Interviewer: The target is a DUF5659 domain-containing protein from Candidatus Kaiserbacteria: MGRRDKDTDMTDKTNGNHDIFRTSDLPLAAYLDIAGVPLYQVVHEGNGHGVFEFVDEPGREELVKGWYSGQDPIPSAQAFWQQVRLMKRRLEVEIANTKRT

The starting nanobody is: QVQLVESGGGLVQAGGSLRLSCAASGSLFGVIAMGWYRQAPGKQRELVAAIFSYGHTIYADSVKGRFTLSRDNAKNTVYLQMNSLKPEDTAVYYCNVDKLPDYWGQGTQVTVSS

Here is the predicted structure of the unmutated complex.
């Protein structure tokens, strides 16, 4: 029975010099998440308005351009739909947290 | 609160066509997507097609190339044009407005005879 590798949590909590891409377009956010762009956080800015913040990596700009031009295919409708539902749940949590404050 | 009025279902021969309509009214702020789902007896409800902000659409693999989803923004109505219908398309079709929370139509029966 081997030991698992040390599972280092995110020990660097600083929002230092990494680039952030922000969008309030929930279907786009689901598209970026399934395409592998790292989701940094979901922010609720009031009145049900959510902003999805991604760690900006090479290729993100082309994904966004493809999404709005309608040229990039969605490889699995079911996977994408499930991702849309996941992003929606993330926003619901942030909305609930904000209303409690 | 959103009210959905579905129409266009019925009985059709295989190879035929139907056009489903779903008119949405009420509070439409914050709509993520509008679309159609279907449920055959004994099966789980499955996505058929959805149209998102800026007009992007997705289709289940089983209907791609045969079904076309469109939206009339002035009427807040989505249309599902179903061509080349097959018996396996037989189901109750439900309109959905995806927002917080979701809203669903009452369902319309589509029956495709061989």
């Amino acid at each position: 029975m081997g030991r698992r590798d040390k599972d280092t949590d995110m020990t660097d909590k600083t929002n230092g010099n990494h680039d952030i891409f922000r969008t309030s377009d929930l279907p786009l956010a689901a598209y970026l998440d399934i395409a592998g762009v790292p989701l940094y956080q979901v922010v609720h800015e009031g009145n049900g308005h959510g902003v999805f913040e991604f760690v900006d990596e090479p290729g993100r700009e082309e994904l966004v351009k493809g999404w709005y031009s309608g040229q990039d295919p969605i490889p699995s409708a079911q996977a994408f739909w499930q991702q849309v539902r996941l992003m929606k749940r993330r926003l619901e949590v942030e909305i609930a947290n904000t209303k409690r404050t | 609160q959103v009210q959905l009025v579905e129409s266009g279902g019925g009985l059709v021969q295989a190879g035929g066509s139907l056009r489903l309509s779903c008119a949405a009214s009420g509070s439409l702020f914050g709509v993520i997507a509008m679309g159609w789902y279907r449920q055959a007896p004994g099966k789980q409800r499955e996505l058929v097609a959805a149209i998102f902000s800026y007009g992007h659409t997705i289709y289940a693999d089983s209907v791609k190339g045969r079904f076309t989803l469109s939206r009339d923004n002035a009427k807040n109505t989505v249309y599902l044009q179903m061509n080349s219908l097959k018996p396996e398309d037989t189901a109750v079709y439900y309109c959905n407005v995806d927002k917080l929370p979701d809203y669903w139509g009452q369902g319309t029966q589509v029956t495709v005879s061989s």

Where do they meet?

Designer: On a mostly helical face of the target, including the hydrophobic P27, W67, F80, W81 and V84 and the basic R85 and K88. The nanobody uses all three CDR loops, plus framework residues Y37 and L47 against target W81. Numbering runs sequentially along each chain, with no antibody scheme. All structures and binding outcomes here are computed, not measured.

Interviewer: The first mutant is D98→E + L100→I, in the binder's CDR3. D98 forms a salt bridge with target K88, and L100 lies against K88, L91 and E92.

Designer: Predicted affinity rises, making this the current lead. I100 keeps the same neighbours, while E98 also reaches target W81 and pairs with R85. Glutamate's extra length may help, though this mutant cannot separate the two substitutions.

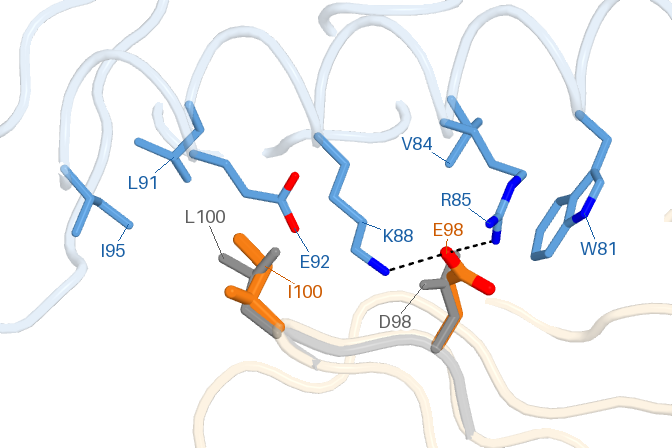
D98→E + L100→I near target W81, R85, K88, L91 and E92, with old side chains gray, new ones orange and target residues blue. Dashes in these pictures mark polar contacts in a single prediction; the description keeps to bonds found in a majority of the models.

Interviewer: What about A50→W + Y59→V + E98→W? In CDR2, A50 touches target W81 and Y59 grazes A77, while E98 holds its salt bridges.

Designer: Computed binding drops sharply, and no reliable complex emerges. Crowding at 50 and the lost charge at 98 are both plausible causes.

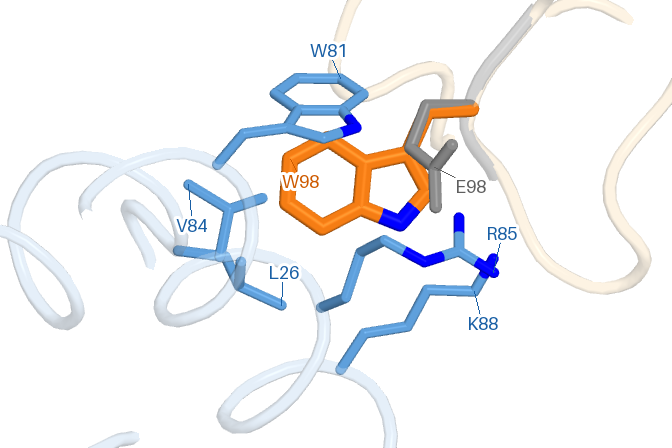
E98→W near target W81, R85 and K88, laid onto the lead's pose.

Interviewer: Next is I32→T + F52→W + I100→A. CDR1's I32 meets target L26, P27 and K88; CDR2's F52 sits among P27, F80, W81 and V84; I100 meets K88, L91 and E92.

Designer: It ranks far lower, with its placement uncertain. Two hydrophobic side chains shrink and a third grows, so the blame cannot be assigned.

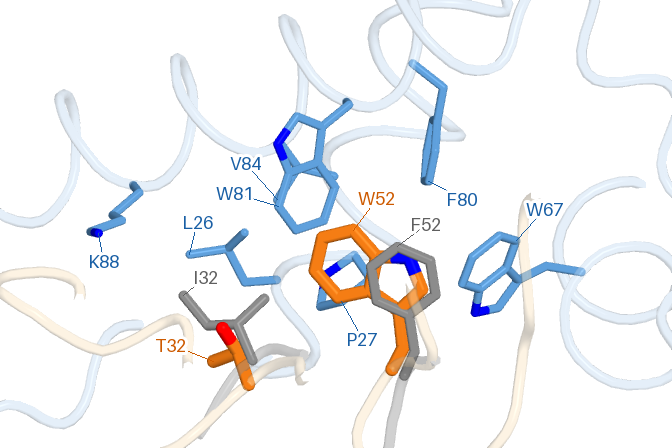
I32→T and F52→W near target L26, P27, F80 and V84, laid onto the lead's pose.

Interviewer: And A50→I + Y54→E? A50 borders target W81, and Y54, in CDR2, rests on target Y68.

Designer: This is much less likely to bind, by the model, which finds no convincing arrangement. Isoleucine may crowd W81, or glutamate may be repelled by the target's nearby D25.

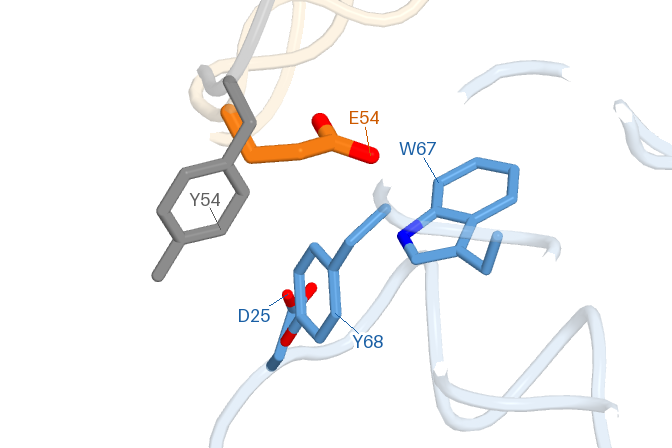
Y54→E near target D25, W67 and Y68, laid onto the lead's pose.

Interviewer: How does I100→R fare, replacing the isoleucine against target K88, L91 and E92?

Designer: It ranks lower. Arginine keeps those neighbours and hydrogen-bonds to the backbone of target G48, while binder H56 gains contact with target I74. Extra contacts are evidently not enough; a positive charge beside K88 may cost more than they return.

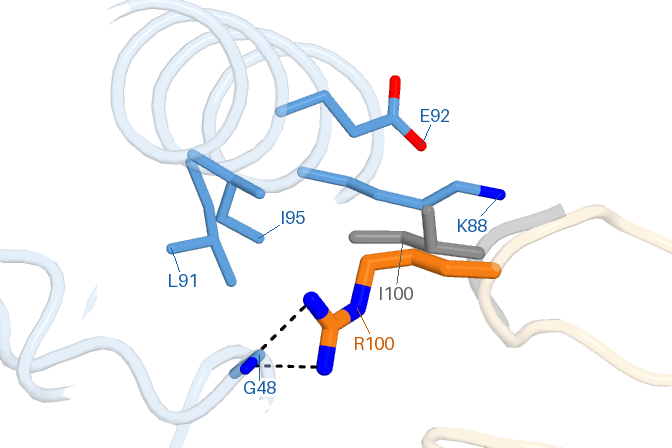
I100→R among target G48, K88, L91, E92 and I95.

Interviewer: Take F52→Y, which adds a hydroxyl to the ring among target P27, F80, W81 and V84.

Designer: The modelled interface deteriorates badly, leaving no trustworthy pose. That nonpolar pocket probably offers the hydroxyl neither room nor a hydrogen-bond partner.

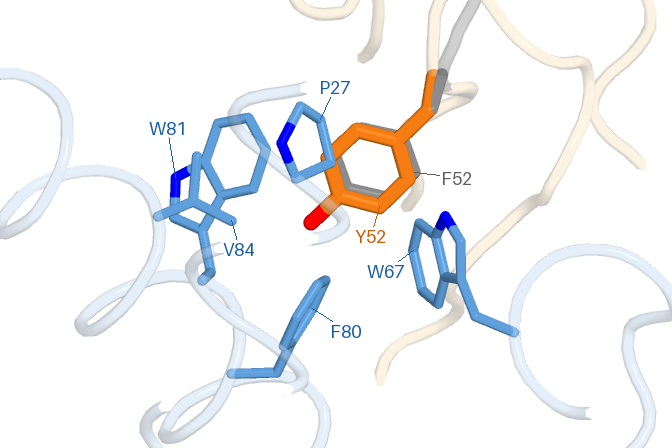
F52→Y near target P27, F80, W81 and V84, laid onto the lead's pose.

Interviewer: And F52→V, in that same pocket?

Designer: Predicted affinity falls steeply. Valine touches target P27 and W67 but loses F80, W81 and V84. It seems too short to fill the space, so being hydrophobic is not sufficient.

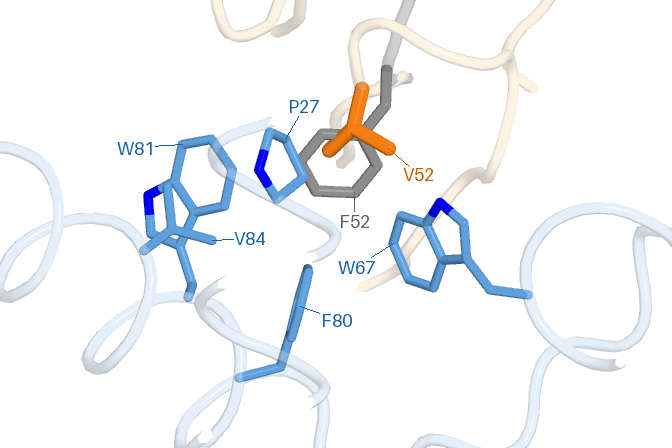
F52→V among target P27, W67, F80, W81 and V84.

Interviewer: What happens with Y54→K, where the tyrosine leans on target Y68?

Designer: Computed binding goes up, and this becomes the current lead. Lysine only brushes target D25 and Y68, so the contacts don't explain the gain. A positive charge near acidic D25 might help.

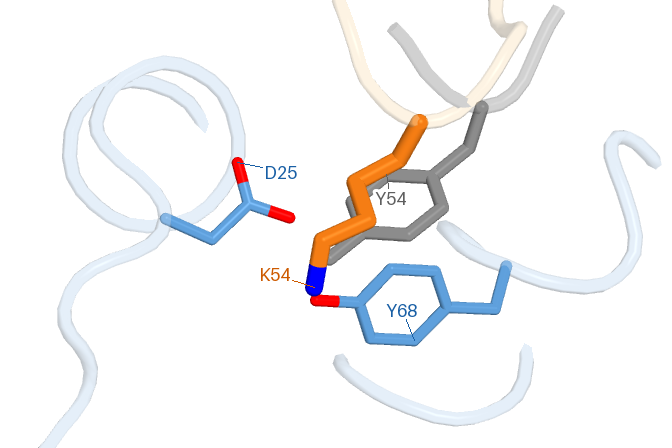
Y54→K beside target D25 and Y68.

Interviewer: Then comes F29→Y + F52→Y + K54→R. CDR1's F29 skims target N47, F52 fills its pocket, and K54 lies loosely by D25 and Y68.

Designer: The mutant ranks far lower and has no dependable pose. F52→Y does that alone, so we learn little about the other two.

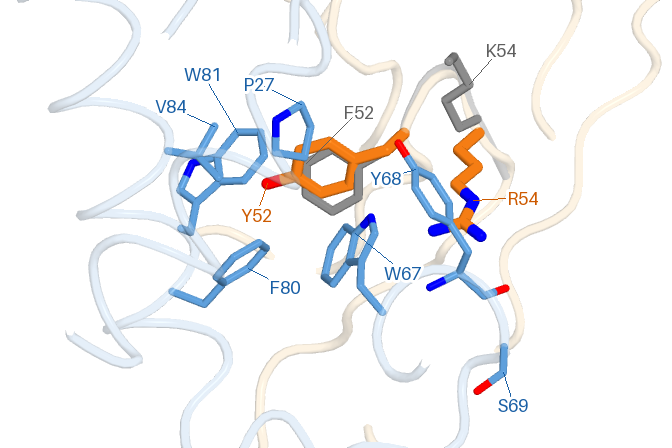
F52→Y and K54→R near target P27, Y68, F80 and W81, laid onto the lead's pose.

Interviewer: What about the reversal E98→D? In the current lead, E98 touches target W81 and pairs with K88.

Designer: Predicted affinity falls. Aspartate forms salt bridges with both R85 and K88 but no longer touches W81. That suggests glutamate's extra methylene matters in addition to its charge.

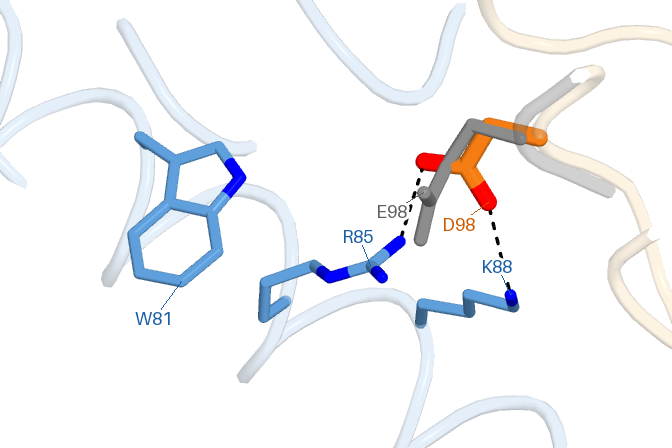
E98→D beside target W81, R85 and K88.

Interviewer: Consider K99→E + I100→Y in CDR3. K99's backbone hydrogen-bonds to target K88, and I100 contacts K88, L91, E92 and I95.

Designer: Computed binding goes down a long way, and the model cannot place the nanobody with confidence. A backbone bond needs no particular side chain, but the charge reversal or the bulky ring could disturb the loop.

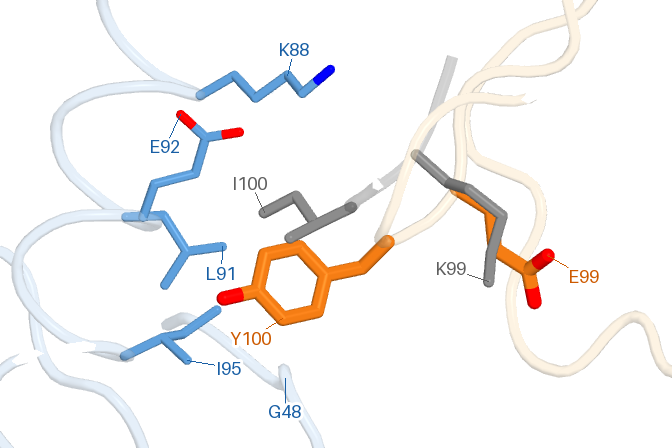
K99→E + I100→Y near target K88, L91, E92 and I95, laid onto the lead's pose.

Interviewer: And A50→L + I58→S + E98→D? All three original residues touch target W81; CDR2's I58 also meets F80, and E98 pairs with K88.

Designer: It ranks far lower, without a reliable complex. E98→D is already unfavorable alone, and the others probably disrupt the fit around W81 further.

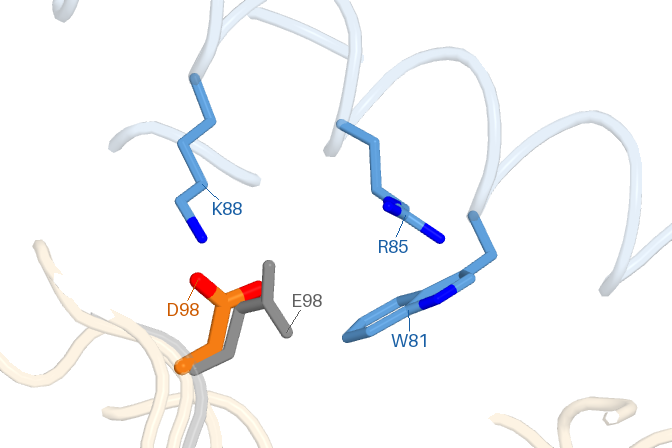
E98→D near target W81, R85 and K88, laid onto the lead's pose.

Interviewer: What does A50→S do by itself, next to target W81?

Designer: The modelled interface deteriorates severely, and the pose becomes uncertain. Serine is hardly larger than alanine, so bulk is unlikely to be the whole story here. Together with the larger replacements, it suggests a tight spot that also disfavors polar groups.

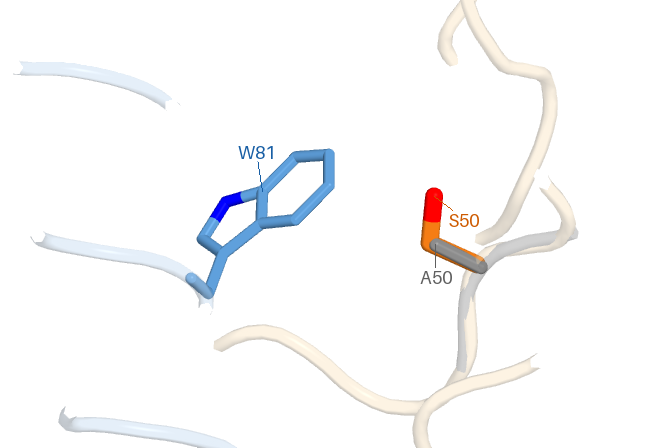
A50→S beside target W81, laid onto the lead's pose.

Interviewer: Now H56→R + I100→L. CDR2's H56 rests against target W67, and I100 against K88, L91, E92 and I95.

Designer: This is far less likely to bind, by the model. The nanobody shifts: R56 pairs with target D33 and touches L86, but sits near the like-charged R90, while L100 has no lasting contact. Either substitution could be behind the move.

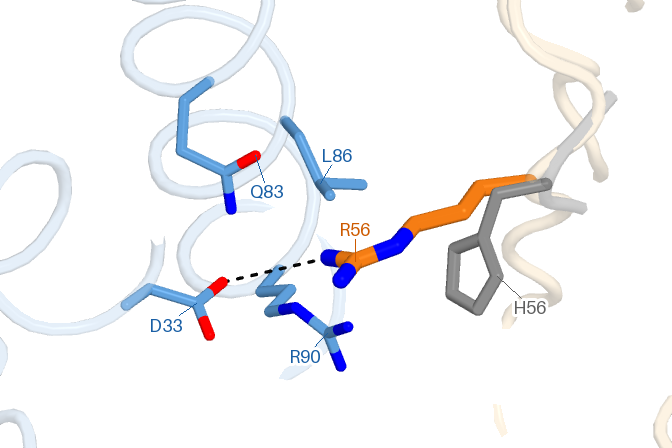
H56→R near target D33, Q83, L86 and R90, with the lead laid onto the new pose.

Interviewer: How about A50→I + Y59→T + I100→V? A50 adjoins target W81, Y59 grazes A77, and I100 lies along K88 to I95.

Designer: Predicted affinity falls a great deal, with no well-defined pose. I suspect position 50, since every mutant altering it fares similarly, but the others aren't cleared.

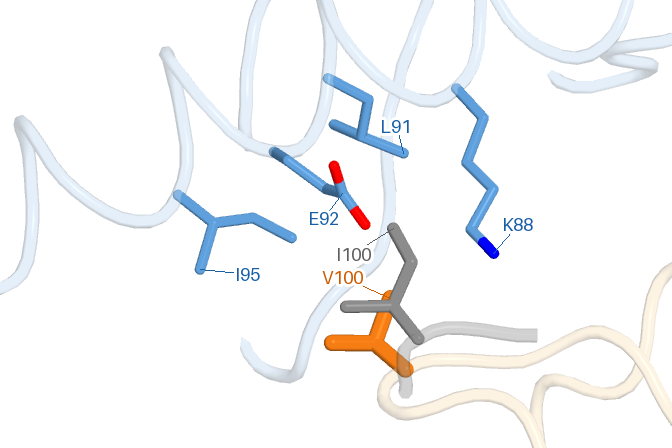
I100→V near target K88, L91, E92 and I95, laid onto the lead's pose.

Interviewer: Next, H56→R + Y59→T + N96→L. H56 touches target W67, Y59 grazes A77, and N96, in CDR3, has no consistent target contact.

Designer: The modelled interface improves, giving a new current lead. R56 hydrogen-bonds to the backbones of target W67 and D72 and lies against W67, G70 and I74. L96 reaches W81, binder F52 gains W67, and T59 still only grazes A77. Arginine's reach and leucine's nonpolar surface plausibly both help, but neither is isolated. H56→R also appears in the shifted mutant, so its accompanying substitutions matter.

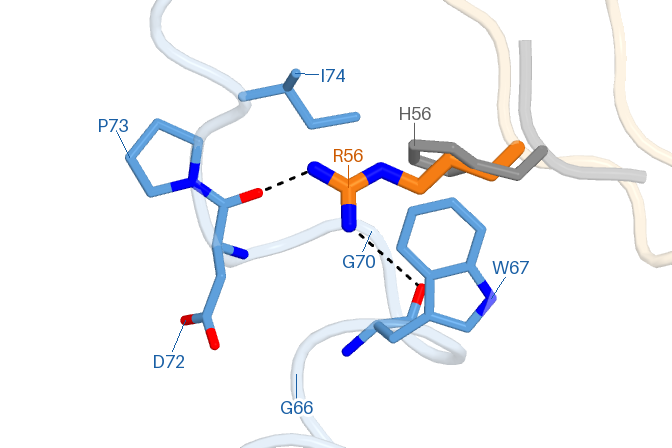
H56→R beside target W67, G70, D72 and I74.

Interviewer: What of I32→Y + F52→L + D102→E? I32 meets target L26, P27 and K88, F52's pocket now includes W67, and CDR3's D102 pairs with R85 and K88.

Designer: Computed binding plunges, and the arrangement is unreliable. Losing the phenylalanine ring is a likely cause, given the other results at 52, though either companion could contribute.

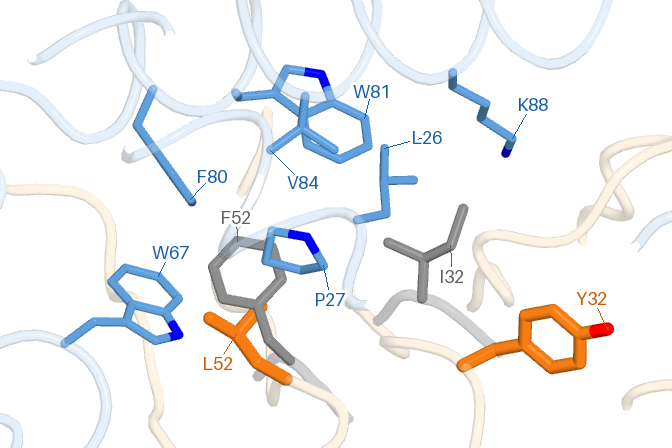
I32→Y and F52→L near target L26, P27, W67, F80 and W81.

Interviewer: And R56→K + I58→Y? R56 bonds to the backbones of target W67 and D72, and I58 sits against F80 and W81.

Designer: It ranks far lower. K56 only brushes W67 and D72, and Y58 contacts A77 instead. Binder Y37 and L96 lose their packing against W81, and F52 loses W67. Lysine may be unable to span both backbone sites, and tyrosine may pry the surfaces apart.

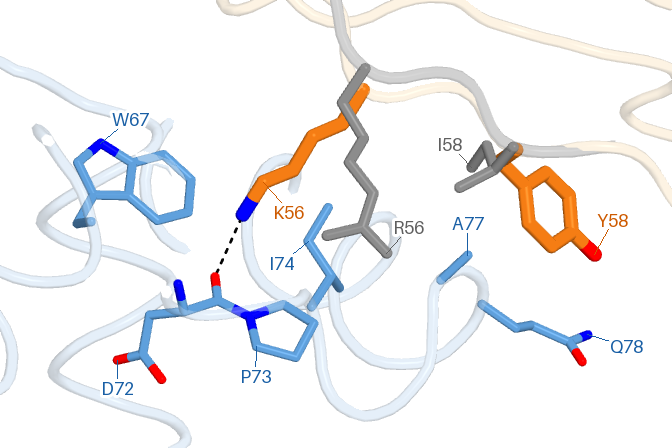
R56→K + I58→Y near target W67, D72, I74 and A77, with the lead laid onto the new pose.

Interviewer: Which design is best overall?

Designer: The one carrying Y54→K + H56→R + Y59→T + N96→L + D98→E + L100→I. It ranks far higher than the start, with a confidently predicted interface.

Its sequence is: QVQLVESGGGLVQAGGSLRLSCAASGSLFGVIAMGWYRQAPGKQRELVAAIFSKGRTITADSVKGRFTLSRDNAKNTVYLQMNSLKPEDTAVYYCLVEKIPDYWGQGTQVTVSS

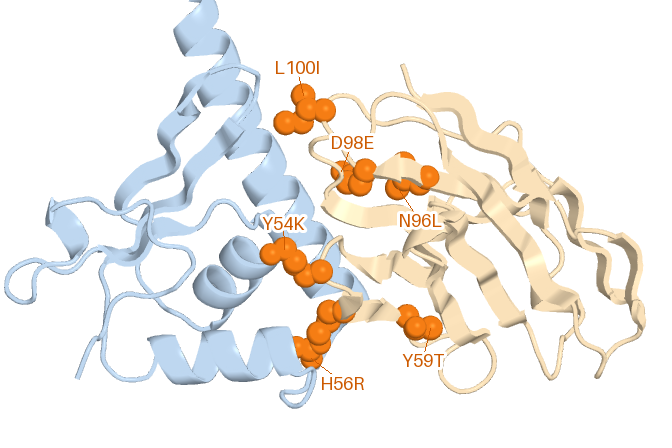
The final complex, with the target pale blue, the binder pale orange and the side chains that differ from the start as orange spheres.

Interviewer: So what does this target want from a binder?

Designer: The predictions favor a close, largely nonpolar fit around target W81, supplied by binder A33, Y37, L47, A50, I58 and L96, with Y37 adding a hydrogen bond. The clearest preferences are alanine at 50 and phenylalanine at 52, whose ring fills the pocket of target P27, W67, F80, W81 and V84.

Around that core, they favor acids at binder 98 and 102 facing target R85 and K88, with glutamate at 98 long enough to touch W81 too. Lysine beats tyrosine at 54. Isoleucines at 32 and 100 and a backbone-binding arginine at 56 belong to the best design, though their evidence comes mostly from combined substitutions.

The things to avoid are a hydroxyl at 50 or 52, a small side chain at 52, arginine at 100, and probably added bulk at 50.